# Minibinder mutants against a FliN-like domain protein

The target is a Terriglobia protein containing a C-terminal domain like that of the flagellar motor switch protein FliN. Its site is a set of strands and neighbouring loops, with a hydrophobic centre and a charged rim.

Target sequence: MALVDLTKQLAQQAILSATKEPPPPPPAGVGAVILAQIGAMQKALKDDEELIVLFQNAGERLRVMEIFLAAPQVAVLSGMDANRVLTRVISPVETLELVTKTVKVQPGAKPARVNLVTQKPKDSNAR

Starting minibinder, 81 residues: SRRMLRELRRPRRMLREARRDEPRAARRLERVLDEYVAGEIGLEDFFYAGYYVKRTVPDPSEAEYFYQIFRAASDVMRRHL

Predicted structure:
């Protein structure tokens, strides 16, 4: 172990030890807050309810079935349009406006849940 | 329905080709397709299941190929509603 590396390890250990508590997380980004809000709404649903999530842009209306945060600043919305055509929207998170509605599913129907996905950081050593 | 089954031959062929590289995802999508054809699930259930299967494929280019299979099948189904 190089002397410089040991000094760096000791400095990092001292900083962590001095705080005793983990530092507060940075403020969540806009995309993470959007997913957290929708996640909380879905957790509050009854077993016969589902959350309808709609995206609307320039006269197009998308029923959202998945929200993927491809990056902290970029979301990919996947779903279907009014004609049931599979549709994806790539959007900056700051411009997203989503409408949510809680509805009761029809008898015999399985309630749907919007899939909320974030991209995990890759291990830099694996690349 | 007979015409729909004929038109589903192409997405099913694409799915058979996909089995070589992603056999689990391909079998799952094939099962969902069979369930739809049998009337066991509706079109929206097929959409949710297809999006789920695509998400389970870790390689992005393979996931996009599954999306195209899924889209091709769903376009056939929609035309025959």
């Amino acid at each position: 172990m190089a002397l410089v590396d040991l000094t760096k390890q000791l400095a990092q250990q001292a900083i962590l030890s001095a705080t005793k508590e983990p530092p507060p997380p940075p403020p969540a980004g806009v995309g993470a807050v959007i997913l957290a809000q929708i996640g909380a709404m879905q957790k509050a649903l009854k077993d016969d309810e589902e959350l309808i999530v709609l995206f609307q842009n320039a006269g197009e209306r998308l029923r959202v079935m998945e929200i993927f945060l491809a990056a902290p600043q970029v979301a990919v919305l996947s779903g279907m349009d009014a004609n049931r055509v599979l549709t994806r929207v790539i959007s900056p998170v700051e411009t997203l406006e989503l409408v949510t509605k809680t509805v009761k599913v029809q008898p015999g129907a399985k309630p749907a849940r919007v899939n909320l996905v974030t991209q995990k950081p890759k291990d830099s050593n694996a690349r | 329905s007979r015409r729909m089954l004929r038109e589903l031959r192409r997405p099913r062929r694409m799915l058979r080709e996909a089995r070589r590289d992603e056999p689990r995802a391909a079998r799952r999508l094939e099962r969902v397709l069979d369930e739809y054809v049998a009337g066991e699930i509706g079109l929206e259930d097929f959409f949710y299941a297809g999006y789920y299967v695509k998400r389970t494929v870790p390689d992005p280019s393979e996931a996009e190929y599954f999306y195209q299979i899924f889209r091709a099948a769903s376009d056939v189904m929609r035309r025959h509603l």

All structures here are computed, and every outcome is inferred from them rather than measured.

At the start, binder helices 3 and 4 cover target Met65, Met80 and Leu86 and form salt bridges with target Arg63, Glu66 and Arg88. Each mutant is made from the baseline, the best design so far. Residues belong to the binder unless marked as the target's.

## Arginine at 67, phenylalanine at 74

Arginine in place of Tyr67, with phenylalanine in place of Ser74, leaves the predicted hold on the target looser than the baseline's. Tyr67 lies against target Arg88 and Ser74 against target Leu86, but the mutant cannot be placed reliably. Charge repulsion at 67 or crowding at 74 could be responsible.

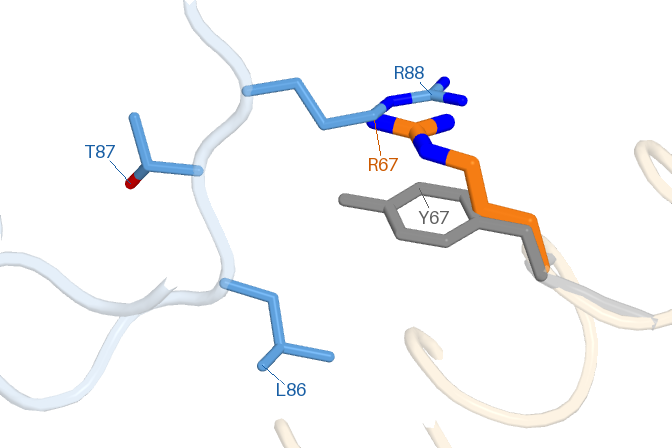
Arginine in place of Tyr67, overlaid on the baseline pose by target Leu86, Thr87 and Arg88 (old side chain gray, new orange, target blue). Throughout, dashed lines are the polar contacts of just the one model drawn; the discussion ignores those that don't recur across predictions.

## Threonine at 47, glycine at 54

The predicted binding call for threonine in place of Phe47 and glycine in place of Lys54 is a loss. Phe47 covers target Met65, Met80, Arg84 and Leu86, while Lys54 pairs with target Glu66. The mutant's pose is uncertain; threonine offers less hydrophobic surface, and glycine may destabilize helix 3.

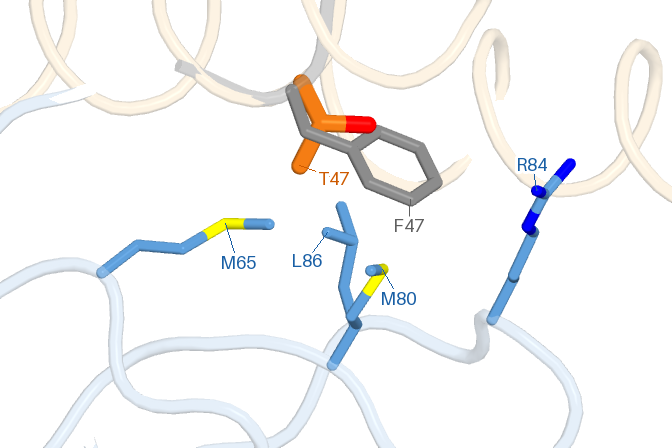
Threonine in place of Phe47, overlaid on the baseline pose by target Met65, Met80 and Leu86.

## Phenylalanine at 67

Phenylalanine in place of Tyr67 is predicted to bind more strongly than the baseline, and is carried forward. The ring keeps target Arg88 and also reaches target Leu86, suggesting that it suits this nonpolar surface better without a hydroxyl. The gain comes even though Lys54 loses its salt bridge and sits near the like charge of target Arg88.

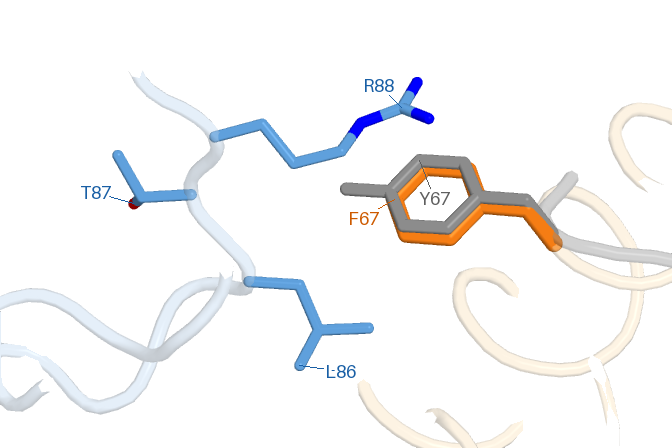
Phenylalanine in place of Tyr67, with target Leu86, Thr87 and Arg88.

## Serine at 43, arginine at 44

The mutant with serine in place of Leu43 and arginine in place of Glu44 looks, as modelled, like a far worse binder than the baseline. Leu43 rests on target Arg84, while Glu44 bridges to target Arg63 and touches target Met80. No dependable pose emerges, plausibly because the charge reversal turns attraction into repulsion, though serine may contribute.

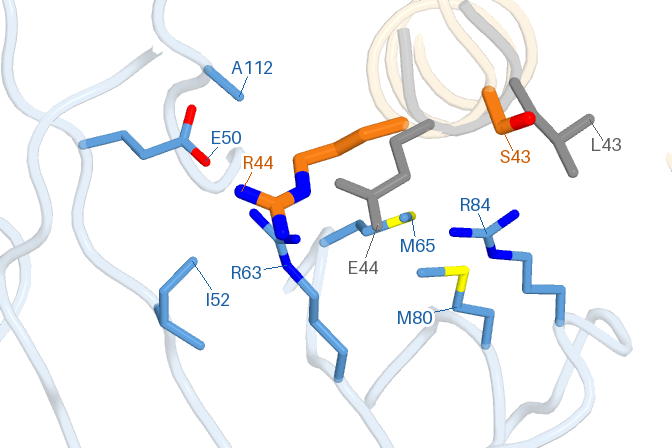
Serine and arginine in place of Leu43 and Glu44, overlaid on the baseline pose by target Arg63, Met80 and Arg84.

## Valine at 55, isoleucine at 70

The binder bearing valine in place of Arg55 and isoleucine in place of Phe70 is expected to engage the target far less tightly than the baseline. In the baseline, Arg55 pairs with target Glu66 and lies along target Phe68 and Val117, while Phe70 meets target Leu86. The new contacts are unresolved. Both replacements are smaller and beta-branched, which may cost reach or helix stability.

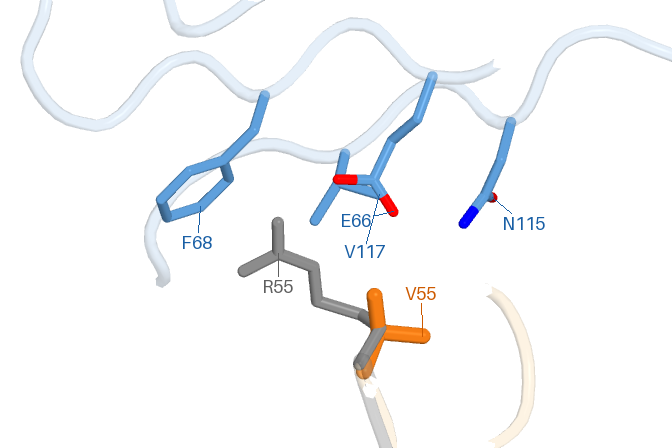
Valine in place of Arg55, overlaid on the baseline pose by target Glu66, Phe68 and Val117.

## Lysine at 44 and 78

Lysine in place of both Glu44 and Arg78 seems to hurt predicted binding badly. Arg78 normally leans on target Arg84 and Val85, but this mutant has no trustworthy placement. Position 78 keeps its charge, so suspicion falls more on a second reversal opposite target Arg63, although neither mutation is isolated.

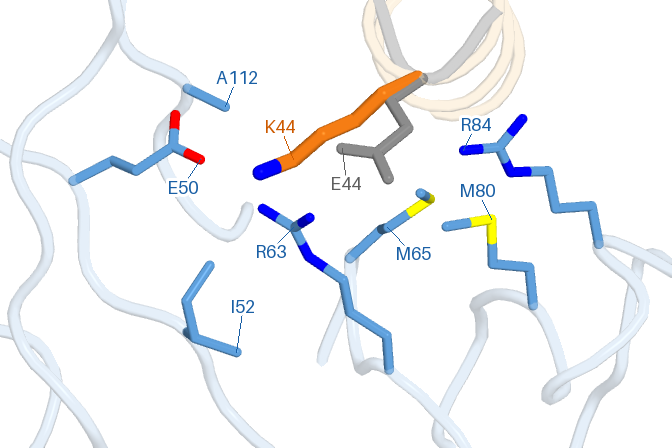
Lysine in place of Glu44, overlaid on the baseline pose by target Arg63, Met65 and Met80.

## Leucine at 71

Leucine in place of Arg71 leaves the computed hold far looser than the baseline's. Arg71 contacts target Leu86, which might seem a natural partner for leucine, yet the mutant finds no convincing pose. That contact alone does not explain so large a loss.

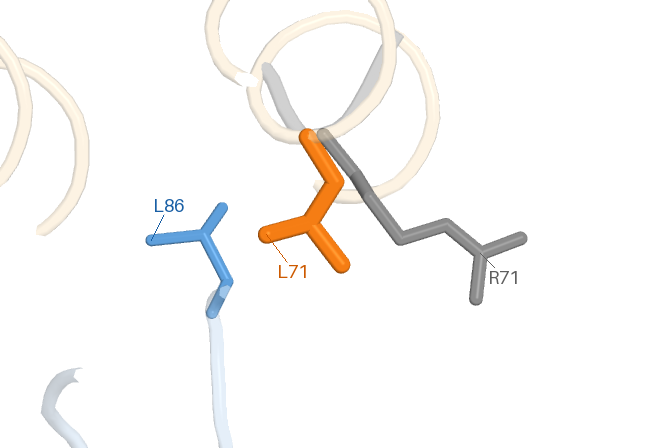
Leucine in place of Arg71, overlaid on the baseline pose by target Leu86.

## Leucine at 47, tryptophan at 70

The computed binding call for leucine in place of Phe47 and tryptophan in place of Phe70 is a large loss. Both original rings touch target Leu86, and neither replacement can be located with confidence. Tryptophan may be too bulky here, but its effect cannot be separated from leucine's.

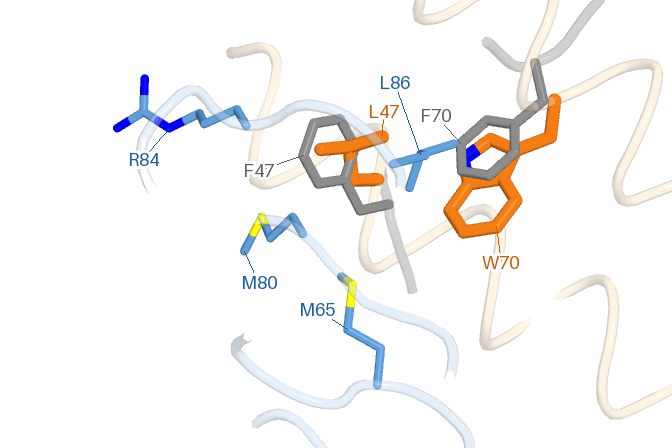
Leucine and tryptophan in place of Phe47 and Phe70, with target Met65, Met80 and Leu86.

## Leucine at 51, arginine at 52

Leucine in place of Tyr51 with arginine in place of Tyr52 gives stronger predicted binding than the baseline, and both are kept. Leu51 retains target Met65 and Ser78 but gives up target Leu86 and a hydrogen bond to the backbone of target Gly79. Tyr52 only grazes target Asn115, and Arg52 brushes both it and target Arg113. Elsewhere, Glu44 gains target Met65 and Ser74 leaves target Leu86. These shifts offer no clear reason for the gain.

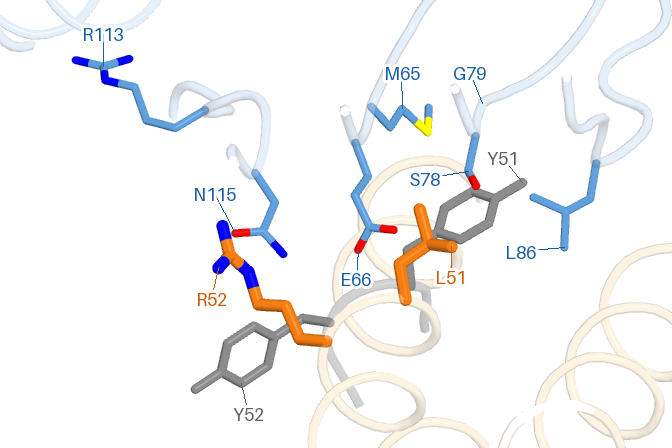
Leucine and arginine in place of Tyr51 and Tyr52, with target Met65, Ser78, Arg113 and Asn115.

## Methionine at 48, tryptophan at 58

With methionine in place of Tyr48 and tryptophan in place of Pro58, the modelled mutant looks like a much worse binder than the baseline. Tyr48 sits on target Met65 and Ala112, whereas Pro58, in a loop, makes no lasting target contact. The pose becomes uncertain, perhaps through losing a flat ring or proline's restraint on the loop.

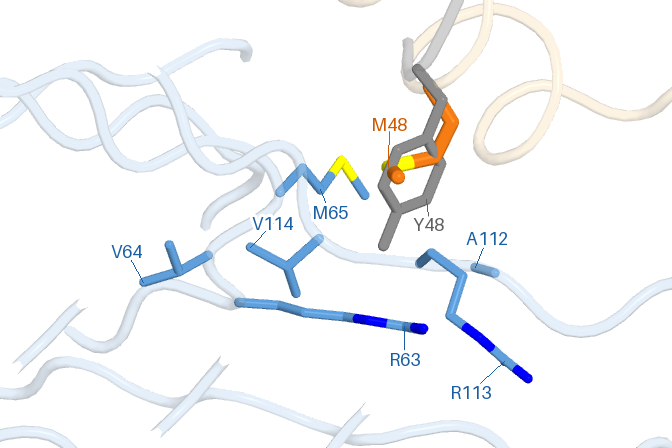
Methionine in place of Tyr48, with target Arg63, Met65 and Ala112.

## Asparagine at 48, glutamine at 55

The binder bearing asparagine in place of Tyr48 and glutamine in place of Arg55 is predicted to engage less tightly than the baseline. Asn48 only skims target Met65, Ala112 and Arg113. Gln55 stays against target Glu66 and Val117, hydrogen bonding to the former, which also gains Leu51 packing and a Lys54 salt bridge. Losing the ring at 48 or the charge at 55 apparently outweighs these additions.

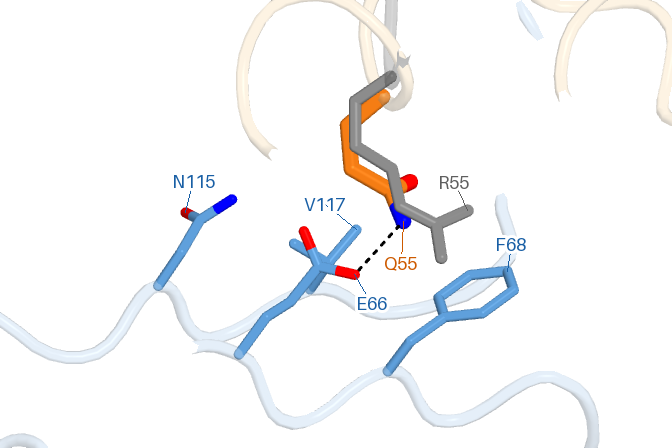
Glutamine in place of Arg55, with target Glu66, Phe68 and Val117.

## Leucine at 47, phenylalanine at 48

Leucine in place of Phe47 with phenylalanine in place of Tyr48 seems to help predicted binding, and the pair joins the baseline. Leu47 keeps target Met65, Met80 and Leu86 while releasing target Arg84. Phe48 holds the tyrosine's contacts and adds target Arg63. Arg52 now hydrogen bonds to target Asn115, and Lys54 bridges to target Glu66, so helix 3 may seat better. Leucine's acceptance here hints that Trp70 caused the earlier loss, though the background differs.

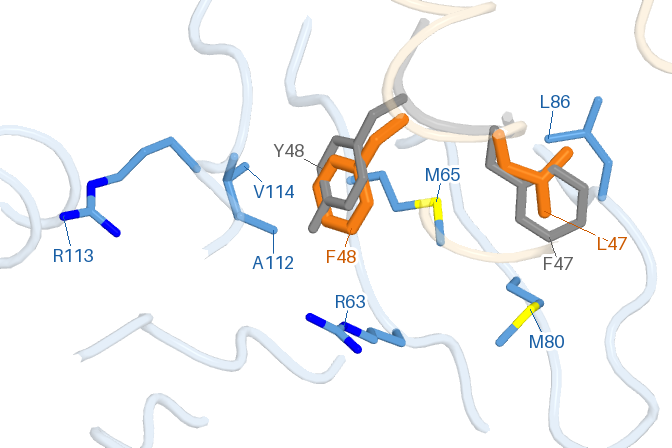
Leucine and phenylalanine in place of Phe47 and Tyr48, with target Arg63, Met65, Met80 and Ala112.

## Tryptophan at 67, glutamine at 81

Tryptophan in place of Phe67 with glutamine in place of Leu81 leaves the modelled hold looser than the baseline's. Trp67 keeps target Leu86 and Arg88 and extends to target Ser78. Gln81 stays against target Arg84 and adds a hydrogen bond to it. However, Lys54 loses its bridge to target Glu66, possibly because the larger ring disturbs its neighbours.

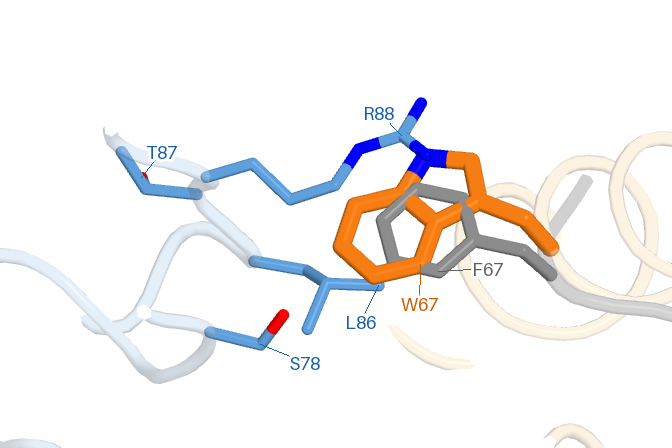
Tryptophan in place of Phe67, with target Ser78, Leu86 and Arg88.

## Leucine at 70, glutamine at 81

The predicted binding call for leucine in place of Phe70 and glutamine in place of Leu81 is a gain, and both carry forward. Leu70 only brushes target Leu86, where the ring made fuller contact. Gln81 trades packing on target Arg84 for a hydrogen bond, and Leu43 gains target Met80. A smaller residue at 70 may let the helices settle while the polar terminus suits the rim, but neither effect is isolated.

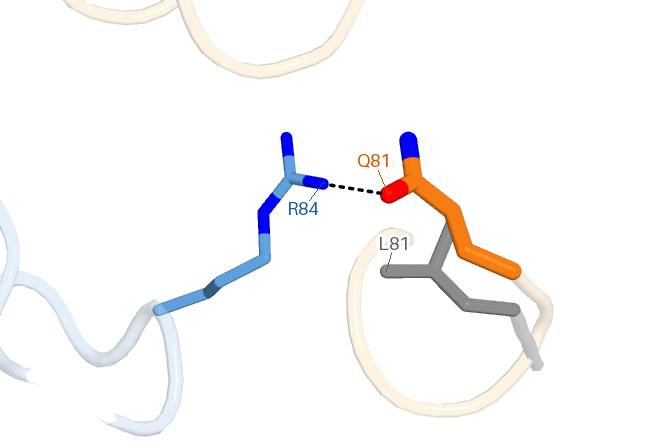
Glutamine in place of Leu81, with target Arg84.

## Phenylalanine at 47, tyrosine at 52

Phenylalanine in place of Leu47 with tyrosine in place of Arg52 gives weaker computed binding than the baseline. Phe47 meets the same target residues as leucine, but Leu43 loses target Met80. In the baseline, Arg52 hydrogen bonds to the backbone of target Arg113 and rests on target Asn115; tyrosine merely grazes the latter. The missing bond plausibly contributes.

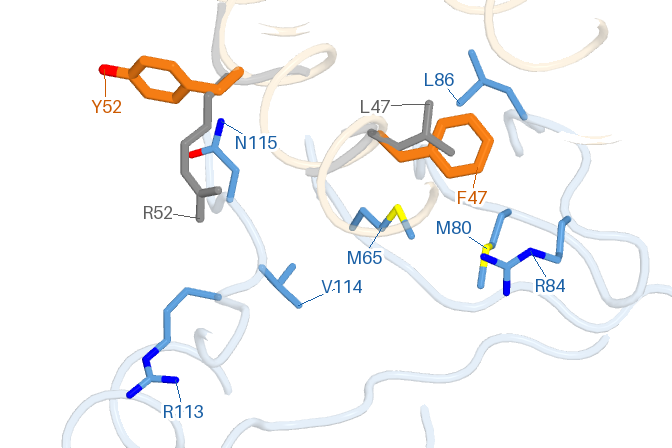
Phenylalanine and tyrosine in place of Leu47 and Arg52, with target Met65, Met80, Arg113 and Asn115.

## Arginine at 48, alanine at 78

The mutant with arginine in place of Phe48 and alanine in place of Arg78 looks, in prediction, like a far worse binder than the baseline. Arg48 still touches target Met65 and Ala112 but brings a like charge near target Arg63. Ala78 loses target Val85 and scarcely reaches target Asn83 and Arg84. The Arg52 hydrogen bond and the Leu43 contact with target Met80 also go. Repulsion and lost packing may both count.

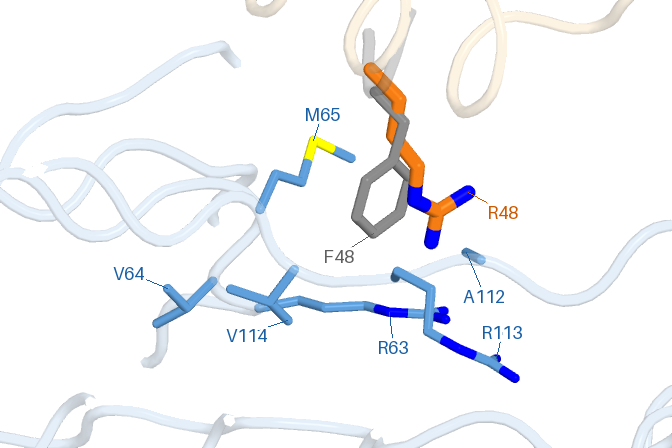
Arginine in place of Phe48, with target Arg63, Met65 and Ala112.

## Aspartate at 52, histidine at 55

The binder bearing aspartate in place of Arg52 and histidine in place of Arg55 is expected to engage much less tightly than the baseline. Asp52 loses the bond to target Arg113 and hardly meets target Asn115. His55 keeps target Val117 but loses target Phe68 and the bridge to target Glu66. This edge appears to favor long, positive side chains.

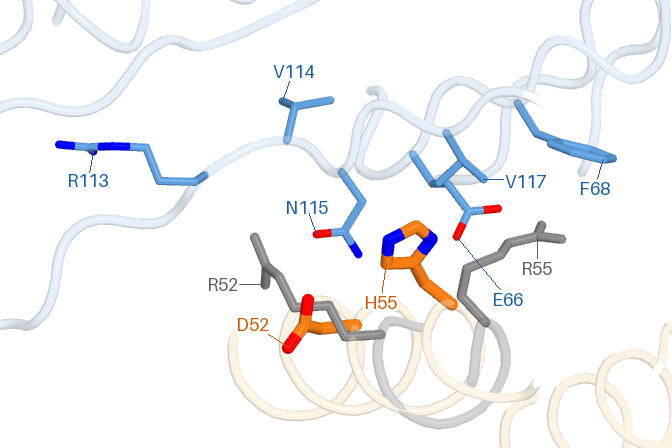
Aspartate and histidine in place of Arg52 and Arg55, with target Glu66, Arg113, Asn115 and Val117.

## Tryptophan at 44, leucine at 75

Tryptophan in place of Glu44 with leucine in place of Asp75 seems to hurt modelled binding severely. Trp44 covers target Arg63, Met65 and Met80 but cannot form the salt bridge. Leu75 reaches target Val85, whereas aspartate had no steady target partner. Phe48 loses target Arg63, and Arg52 its hydrogen bond. Added hydrophobic surface apparently cannot replace these interactions.

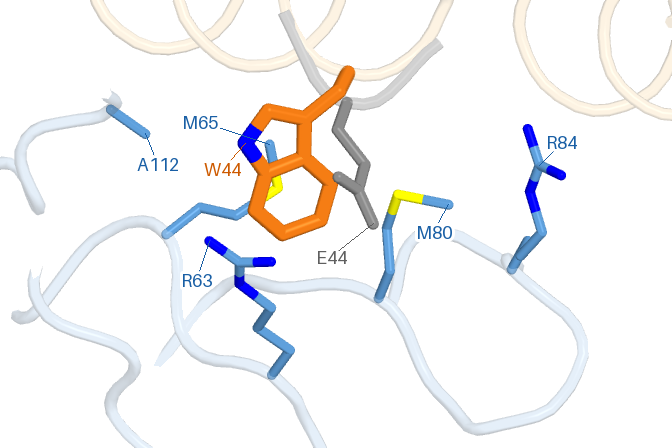
Tryptophan in place of Glu44, with target Arg63, Met65 and Met80.

## Glutamine at 52, arginine at 70

Glutamine in place of Arg52 with arginine in place of Leu70 leaves the predicted hold far looser than the baseline's. No reliable pose shows the new contacts. Glutamine may fall short of the backbone of target Arg113, and arginine may put a charge in nonpolar surroundings near target Leu86.

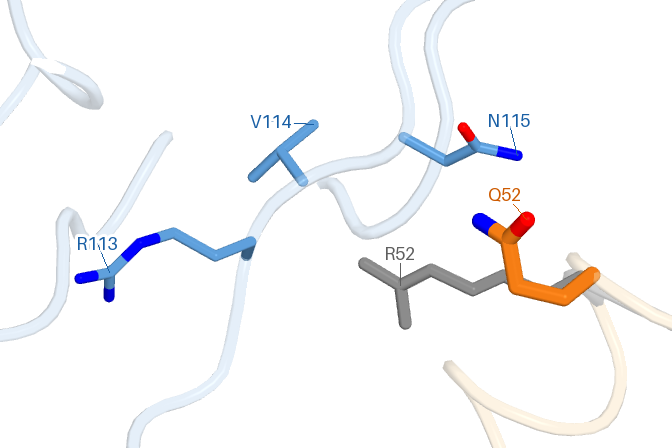
Glutamine in place of Arg52, overlaid on the baseline pose by target Arg113, Val114 and Asn115.

## Final design

The best design is the baseline formed when Leu70 and Gln81 join Leu47, Phe48, Leu51, Arg52 and Phe67. It is predicted to bind far better than the start, with a confidently modelled interface.

Final sequence: SRRMLRELRRPRRMLREARRDEPRAARRLERVLDEYVAGEIGLEDFLFAGLRVKRTVPDPSEAEYFFQILRAASDVMRRHQ

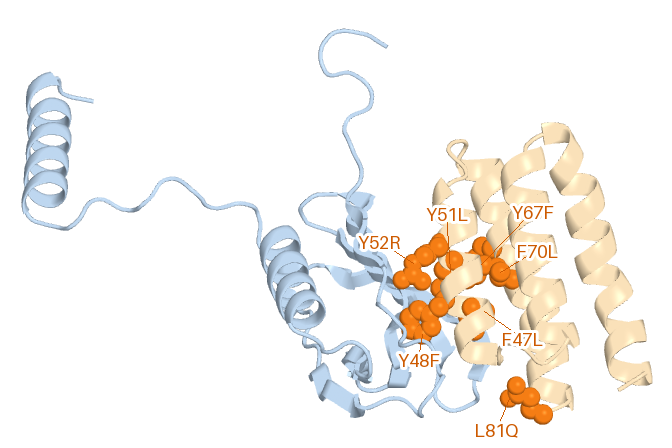
The final complex, with the target pale blue, the binder pale orange and side chains that differ from the start as orange spheres.

## What the target wants from a binder

The predictions favor moderately sized hydrophobic side chains at the centre: Leu47, Phe48 and Leu51 around target Met65, Leu43 on target Met80, and Phe67 on target Leu86, with Leu70 nearby.

At the rim they favor matched charges, with Glu44 facing target Arg63, Glu64 facing target Arg88, and Lys54 and Arg55 facing target Glu66. Arg52 hydrogen bonds to the backbone of target Arg113, and Gln81 to target Arg84. Long arginine side chains also supply packing, from 71 onto target Leu86 and from 78 onto target Arg84 and Val85.

The predictions disfavor losing the acid at 44, the ring at 48 or the arginines at 52, 55, 71 and 78, as well as tryptophan or arginine at 67 or 70. Only the preferences for phenylalanine over tyrosine at 67 and arginine over leucine at 71 rest on single mutations; the rest are inferred from paired mutations and modelled contacts.